User: What chemical problem does this site pose? The target is an Rrf2 family transcriptional regulator from the Parcubacteria group, and the binder is an 88-residue minibinder.

Target sequence: MLNKKLDYGLVLVESLKASNGAYLDAKKIAGEHSLPPSYMEKVAQELKQAGWLDSRRGLGGGYKLVKAEASAADVINFFERPFDVCPINRIVKK

Starting binder: SVIEEVLRVLKRELGPFLSKRHVYIVLLGVENGSKEAIAYVLVQRARDKRFIELLRRLVERFKPYEKEKRVKDLVDAMEGVIEVAEEQ

Predicted structure:
Amino acid sequence: MLNKKLDYGLVLVESLKASNGAYLDAKKIAGEHSLPPSYMEKVAQELKQAGWLDSRRGLGGGYKLVKAEASAADVINFFERPFDVCPINRIVKK
Amino acid sequence: SVIEEVLRVLKRELGPFLSKRHVYIVLLGVENGSKEAIAYVLVQRARDKRFIELLRRLVERFKPYEKEKRVKDLVDAMEGVIEVAEEQ
């Protein structure tokens, strides 16, 4: 289960990309997808410490993606070192 | 819309094979045009022949709608996973 953190990271980052720059509550995202909210919050904090996310408290608060080019490949590399991406690379290149 | 229909079909058809979080990664990948996110999830079941047959059926179903770029990205990712499965 070493890719659990990666899975949560992908859900979080892709959700933030789909929101077009809105602040989203990480626990709410987790709840909407039936994922453990506290673990999603832990993942969000790791990405914030790495400079990927900004956070805001209060009503309408949460996390916002601030990394300019946060591709799915970047998320994979962040959480799953070393991860064998050879099959994914072949799929994407085609 | 075409995308809304594609997402509805994916959620229904992938659900029996994938965890909820994996289904959501695929749906978000389609919305964002992220072949890497889609491939990441789908390739993990490349050894499941029933799953690969499902992908073949979904490719046929979605291919007429490839003028929508996000549908083309999805089909490309599914075809790539099928090729990886056939090489094993």

Advisor: The site is largely helical and mixes leucine, isoleucine and valine with charged side chains. A binder has to cover the greasy patches while leaving nearby charges either paired or in water. All structures and binding outcomes here come from computed models of the complex, with nothing measured.

User: With the starting design as the running best, what is your verdict on Tyr40Val?

Advisor: Unfavourable; predicted binding goes down. Tyr40, on binder helix 3, lies against target Leu6, Leu10, Ile76, Phe83 and Ile88 and hydrogen-bonds to target Asp7. With valine, no reliable binding arrangement emerges, probably because it has neither the reach nor the hydroxyl.

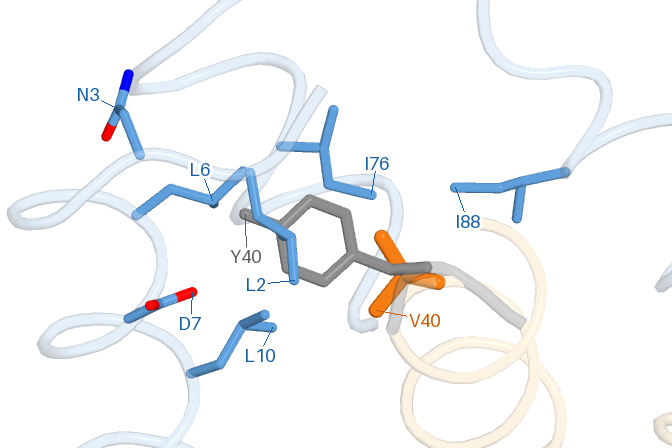
Tyr40Val near target Leu6, Asp7, Leu10 and Ile88, with the old side chain gray, the new one orange and target residues blue. Each close-up shows one of several predicted models, with close polar atoms joined by dashes; only those that persist from model to model count as bonds in the text.

User: If the running best acquires Ser34Arg, which way does binding move?

Advisor: Sharply downward, the prediction says. Binder Ser34 sits in a loop and only grazes target Glu14 and Ala72. Arginine could in principle pair with that glutamate, but the modelled complex becomes uncertain, which suggests too little room.

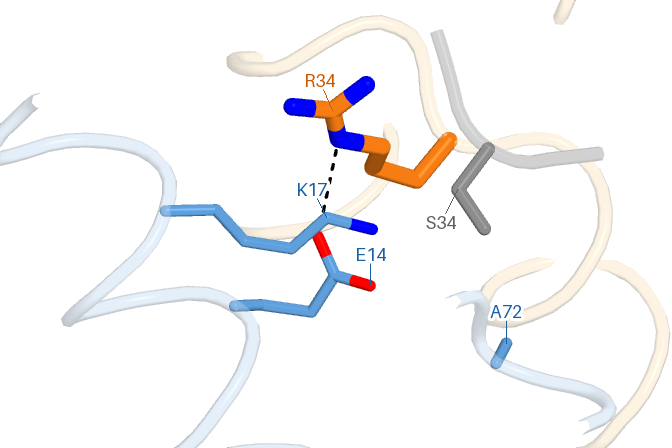
Ser34Arg beside target Glu14, Lys17 and Ala72.

User: Does Leu28Phe outperform the running best?

Advisor: No, it is predicted to fall far short. Leu28, on binder helix 2, rests against target Val11 and Glu14. The phenylalanine variant has no dependable placement, perhaps because a broad, rigid ring cannot fit where leucine does.

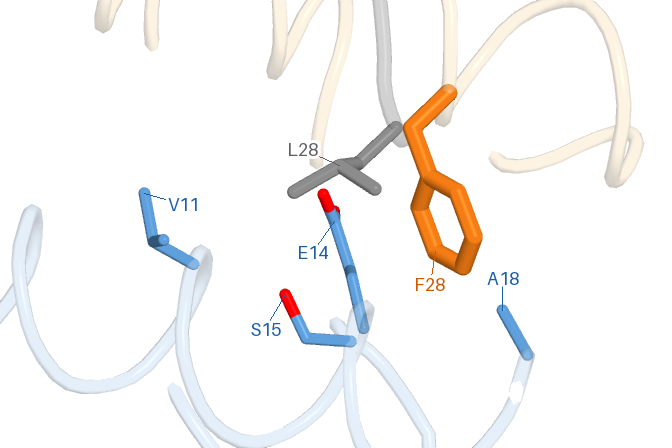
Leu28Phe with target Val11, Glu14, Ser15 and Ala18.

User: Does Tyr40Met leave binding unchanged?

Advisor: No, predicted binding drops steeply, and the binder's position becomes doubtful. Methionine is long and hydrophobic, but cannot reproduce the flat ring or the hydrogen bond to target Asp7. Together with valine, it suggests that greasiness alone is insufficient here.

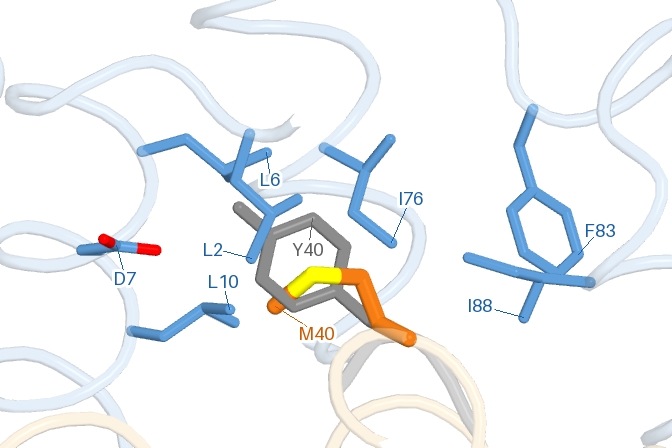
Tyr40Met among target Leu6, Asp7, Leu10, Ile76, Phe83 and Ile88.

User: Is binding enhanced by Asn32Glu+Glu36Trp?

Advisor: No, it is greatly diminished in the prediction. Binder Asn32 hydrogen-bonds to the backbone and side chain of target Glu14, while binder Glu36 leans on target Val92. The variant yields no trustworthy complex. The new glutamate may repel Glu14, or the tryptophan may crowd the interface; this trial cannot separate them.

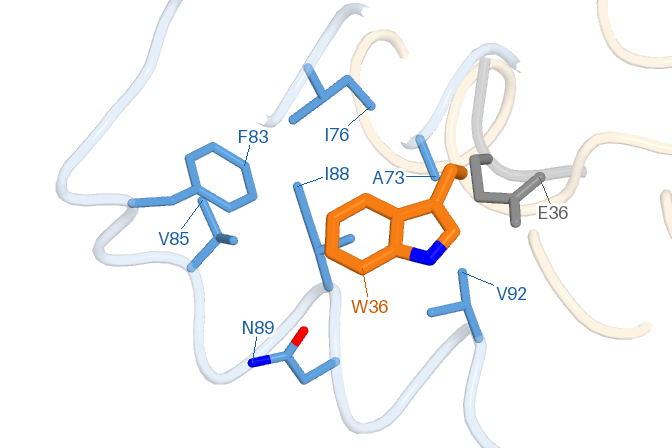
Glu36Trp near target Ala73, Ile76, Ile88 and Val92.

User: What verdict would you give Leu7Met?

Advisor: Neutral; computed binding is flat. Neither side chain at this position on binder helix 1 keeps in contact with the target, so the starting design remains the running best.

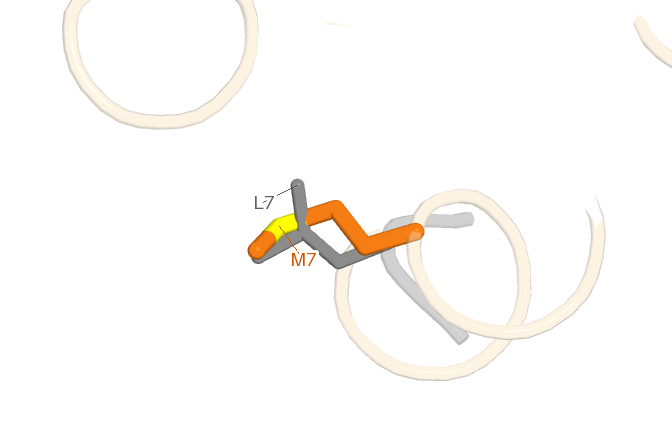
Leu7Met, with no target residue close enough to draw.

User: Suppose the binder takes Tyr24Asn. Where does binding go?

Advisor: Probably nowhere; the prediction is level. Tyr24, on binder helix 2, lies against target His33. Asparagine keeps that contact and adds a hydrogen bond to it, while binder Glu83 loses its packing against target Lys94. These changes may offset each other, and the mutation is not kept.

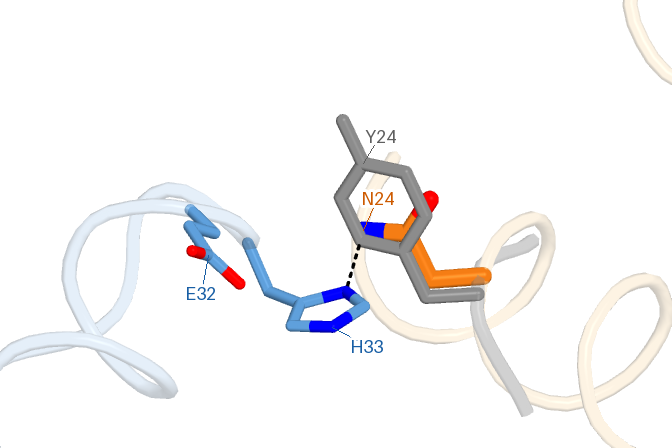
Tyr24Asn beside target Glu32 and His33.

User: Is it fair to say Ser34Ile beats the running best?

Advisor: No, it is predicted to do far worse. Serine's light touch on target Glu14 and Ala72 gives way to a complex that cannot be placed with confidence. A branched, greasy side chain may suit this loop as poorly as a long, charged one.

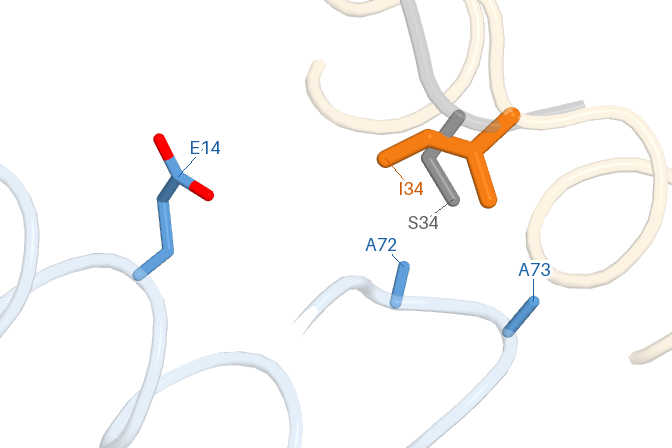
Ser34Ile with target Glu14, Ala72 and Ala73.

User: Does binding stay the same with Val84Tyr?

Advisor: No, predicted binding goes up. Valine, on binder helix 5, touches target Ile91, and tyrosine also reaches target Pro87. Aromatic rings often sit well against proline, which may explain the gain. Elsewhere, binder Tyr24 picks up target Val11, and binder Lys35 meets target Val92. This variant becomes the running best.

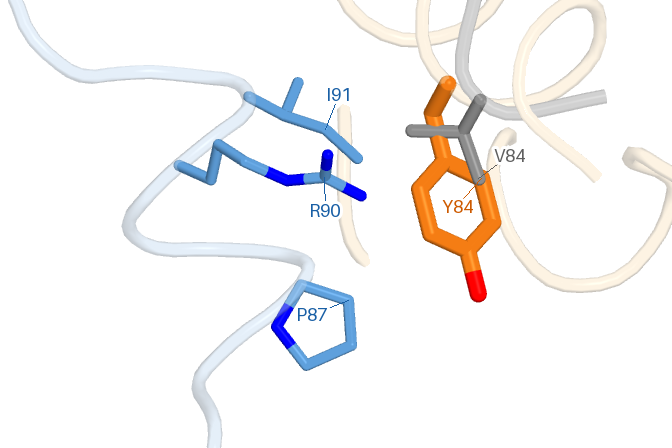
Val84Tyr beside target Pro87, Arg90 and Ile91.

User: Does Arg21Ile enhance binding?

Advisor: Yes, greatly, according to the prediction. Arg21, on binder helix 2, lies along target Asp7, Tyr8 and Leu35 and forms a salt bridge with that aspartate. Isoleucine gives up the bridge, keeps the packing and adds target Val11. A compact nonpolar group plausibly suits this patch better, since a salt bridge does not always repay the cost of taking charges out of water. The mutation is carried forward.

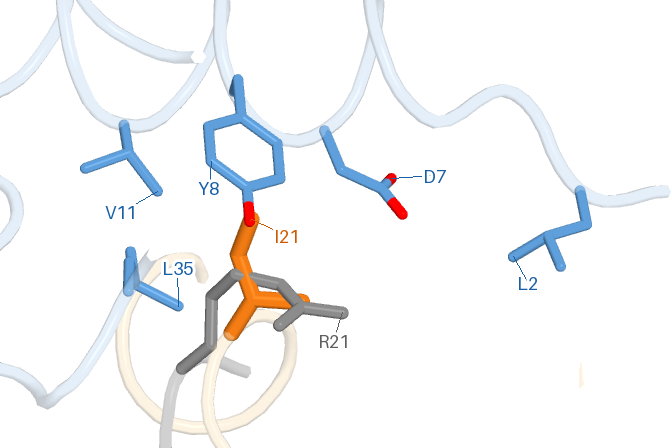
Arg21Ile among target Asp7, Tyr8, Val11 and Leu35.

User: How would you judge Ile21Val?

Advisor: Unfavourable; modelled binding goes down. Valine still meets target Asp7, Tyr8 and Leu35 but, being a carbon shorter, misses target Val11. That loss, with nothing new in exchange, probably accounts for the decline, and isoleucine stays.

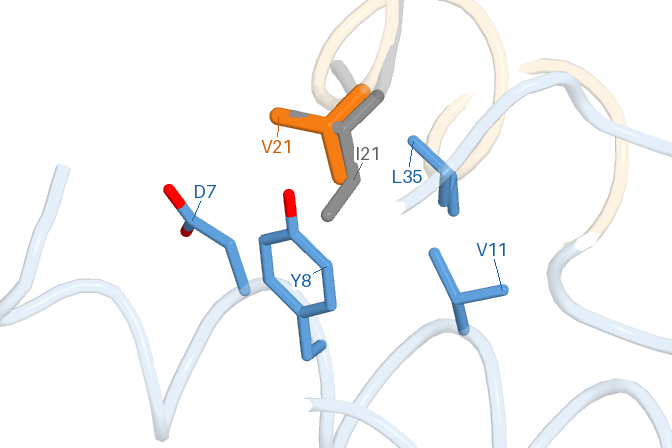
Ile21Val among target Asp7, Tyr8, Val11 and Leu35.

User: If the running best gains Ile25Phe, which direction does binding take?

Advisor: Steeply downward, by prediction. Ile25, on binder helix 2, nestles against target Asp7, Leu10 and Val11. Phenylalanine leaves the docking uncertain, possibly because its ring wedges closely fitted helices apart.

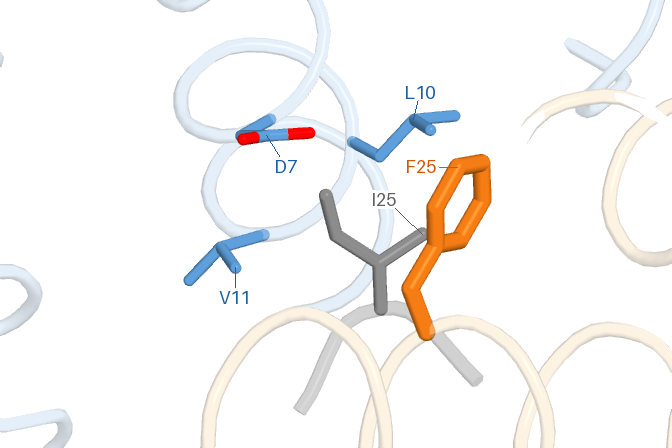
Ile25Phe with target Asp7, Leu10 and Val11.

User: Does the Tyr24Asp variant outperform the running best?

Advisor: Yes, it is predicted to bind better, and it takes over as the running best. By this stage binder Tyr24 touches target Val11 and His33 and hydrogen-bonds to the histidine. Aspartate lets go of Val11 but keeps the packing and bond to His33. Binder Lys20 also gains contact with target Ser34, and binder Glu36 with target Ala72. A carboxylate may partner histidine better than asparagine's amide does, although the asparagine trial uses a different background.

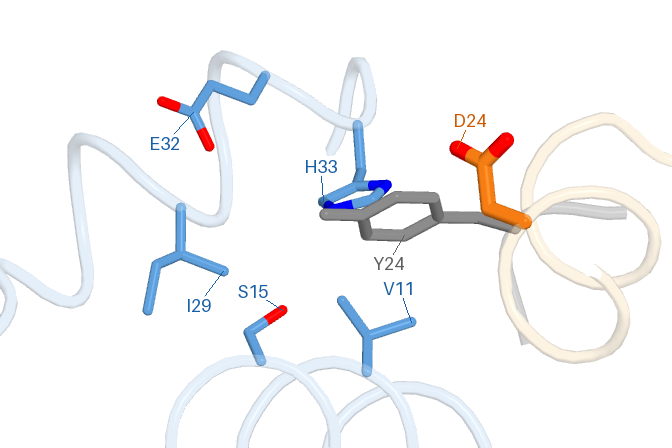
Tyr24Asp near target Val11, Glu32 and His33.

User: Is binding unaffected by Ser34Met?

Advisor: No, computed binding falls a long way. Where serine only brushes the surface, methionine presses on target Glu14, Lys17, Ser71 and Ala72, but binder Asn32 loses a hydrogen bond to Glu14. As with arginine and isoleucine, bulk seems to be the trouble, and added contact does not make up for it.

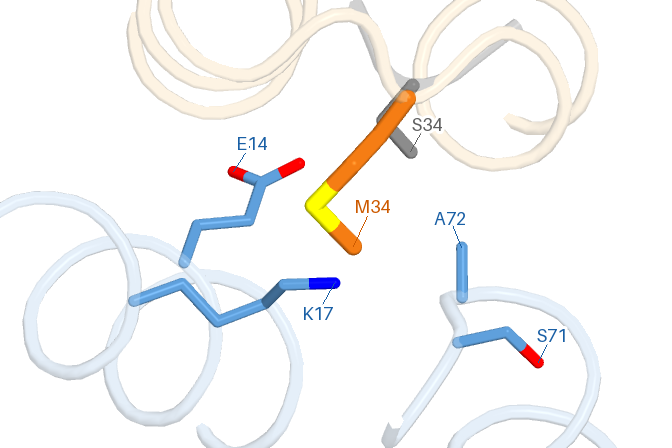
Ser34Met among target Glu14, Lys17, Ser71 and Ala72.

User: Is binding improved by Ala77Val?

Advisor: No, it is essentially unaltered in the model. On binder helix 5, alanine and valine alike only skim target Ile91, so the extra carbons appear to add little. Alanine stays.

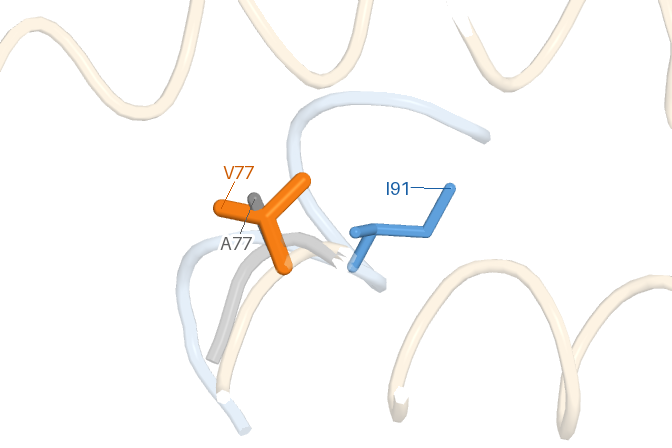
Ala77Val beside target Ile91.

User: What is the verdict on Lys35Ile?

Advisor: Neutral; predicted binding holds steady. Both side chains, on binder helix 3, rest on target Val92. Lysine's hydrocarbon stem probably already supplies what isoleucine offers, and lysine is retained.

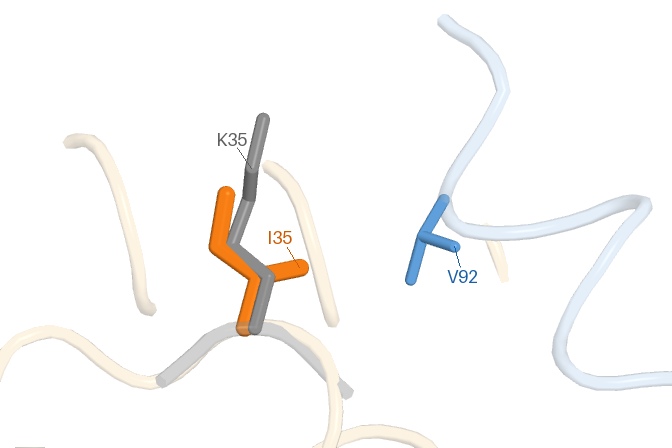
Lys35Ile beside target Val92.

User: Which way would binding move with Ile21Pro+Val43Leu?

Advisor: Upward, the prediction says, and both mutations are carried forward. Proline keeps target Leu35 and trades target Asp7, Tyr8 and Val11 for target Ser34. On binder helix 3, Val43 touches only target Ile91, whereas leucine also reaches target Pro87 and Ile88. The binder's own Ser34 gains a hydrogen bond to target Lys17. Meanwhile binder Leu28 parts from target Val11, and binder Val81 and Tyr84 from target Ile91.

Leucine may fill its hydrophobic patch better, and proline is often tolerated near the start of a helix, but neither can be credited alone.

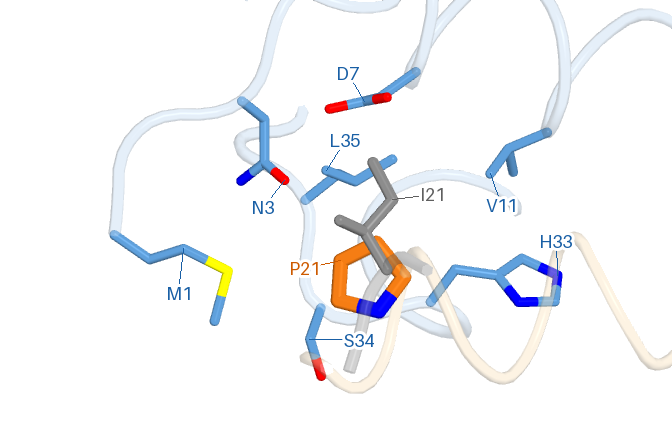
Ile21Pro near target Asp7, Val11, Ser34 and Leu35.

User: Would you say Asn32Tyr surpasses the running best?

Advisor: No, its predicted binding is far weaker. Tyrosine touches target Ala18 but gives up asparagine's hydrogen bonds to target Glu14, and binder Ser34 loses its bond to target Lys17. A little nonpolar contact seems a poor exchange for that polar network.

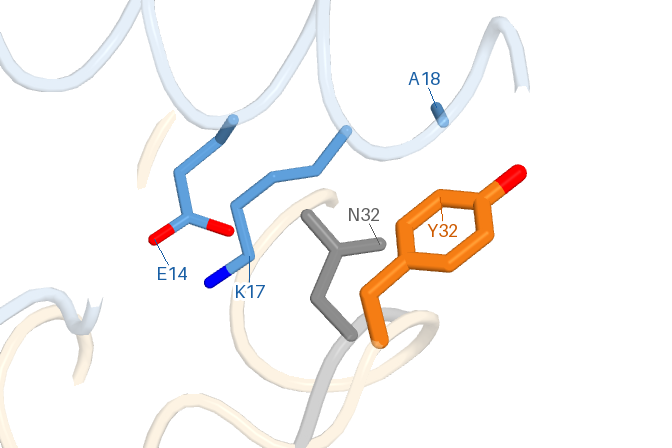
Asn32Tyr with target Glu14, Lys17 and Ala18.

User: Which design ranks highest overall?

Advisor: The one carrying Arg21Pro+Tyr24Asp+Val43Leu+Val84Tyr. It is predicted to bind far better than the start, with a confidently modelled interface.

Its sequence: SVIEEVLRVLKRELGPFLSKPHVDIVLLGVENGSKEAIAYVLLQRARDKRFIELLRRLVERFKPYEKEKRVKDLVDAMEGVIEYAEEQ

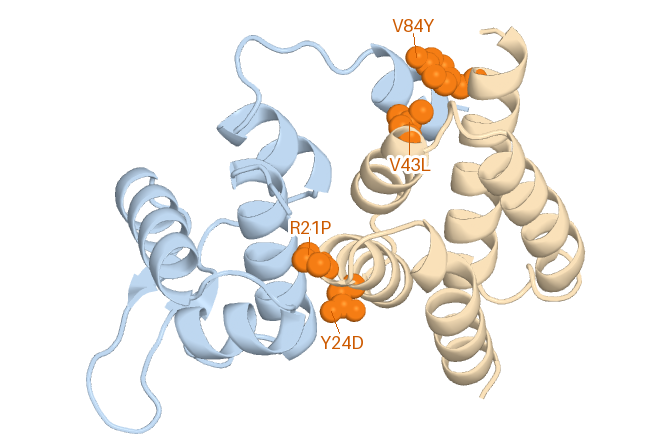
The whole final complex, with the target pale blue, the binder pale orange and side chains that differ from the start as orange spheres.

User: What does this target want from a binder?

Advisor: The predictions favour a closely fitted hydrophobic centre. Binder Tyr40 offers a ring to target Leu6, Leu10 and Ile88 and a hydroxyl to target Asp7, which binder His22 also engages. Binder Ile25 and Leu28 fare much better than phenylalanine in their places. There appears to be more room around target Pro87, Ile88 and Ile91, where binder Tyr84 and Leu43 sit. At binder position 21, isoleucine is preferred to arginine or valine, while proline there and Leu43 are supported only as a pair.

Around that centre, they favour short polar side chains: binder Asp24 for target His33, and binder Asn32 and Ser34 for the region of target Glu14 and Lys17. Binder Glu83 and Glu87 form salt bridges with target Lys94 and Arg90, though no trial tests them. The substitutions tried at binder positions 7, 35 and 77 make little difference.

On the binder, the predictions argue against adding bulk at 34, putting rings at 25 or 28, swapping Tyr40 for a merely greasy side chain, and giving up the hydrogen bonds of Asn32.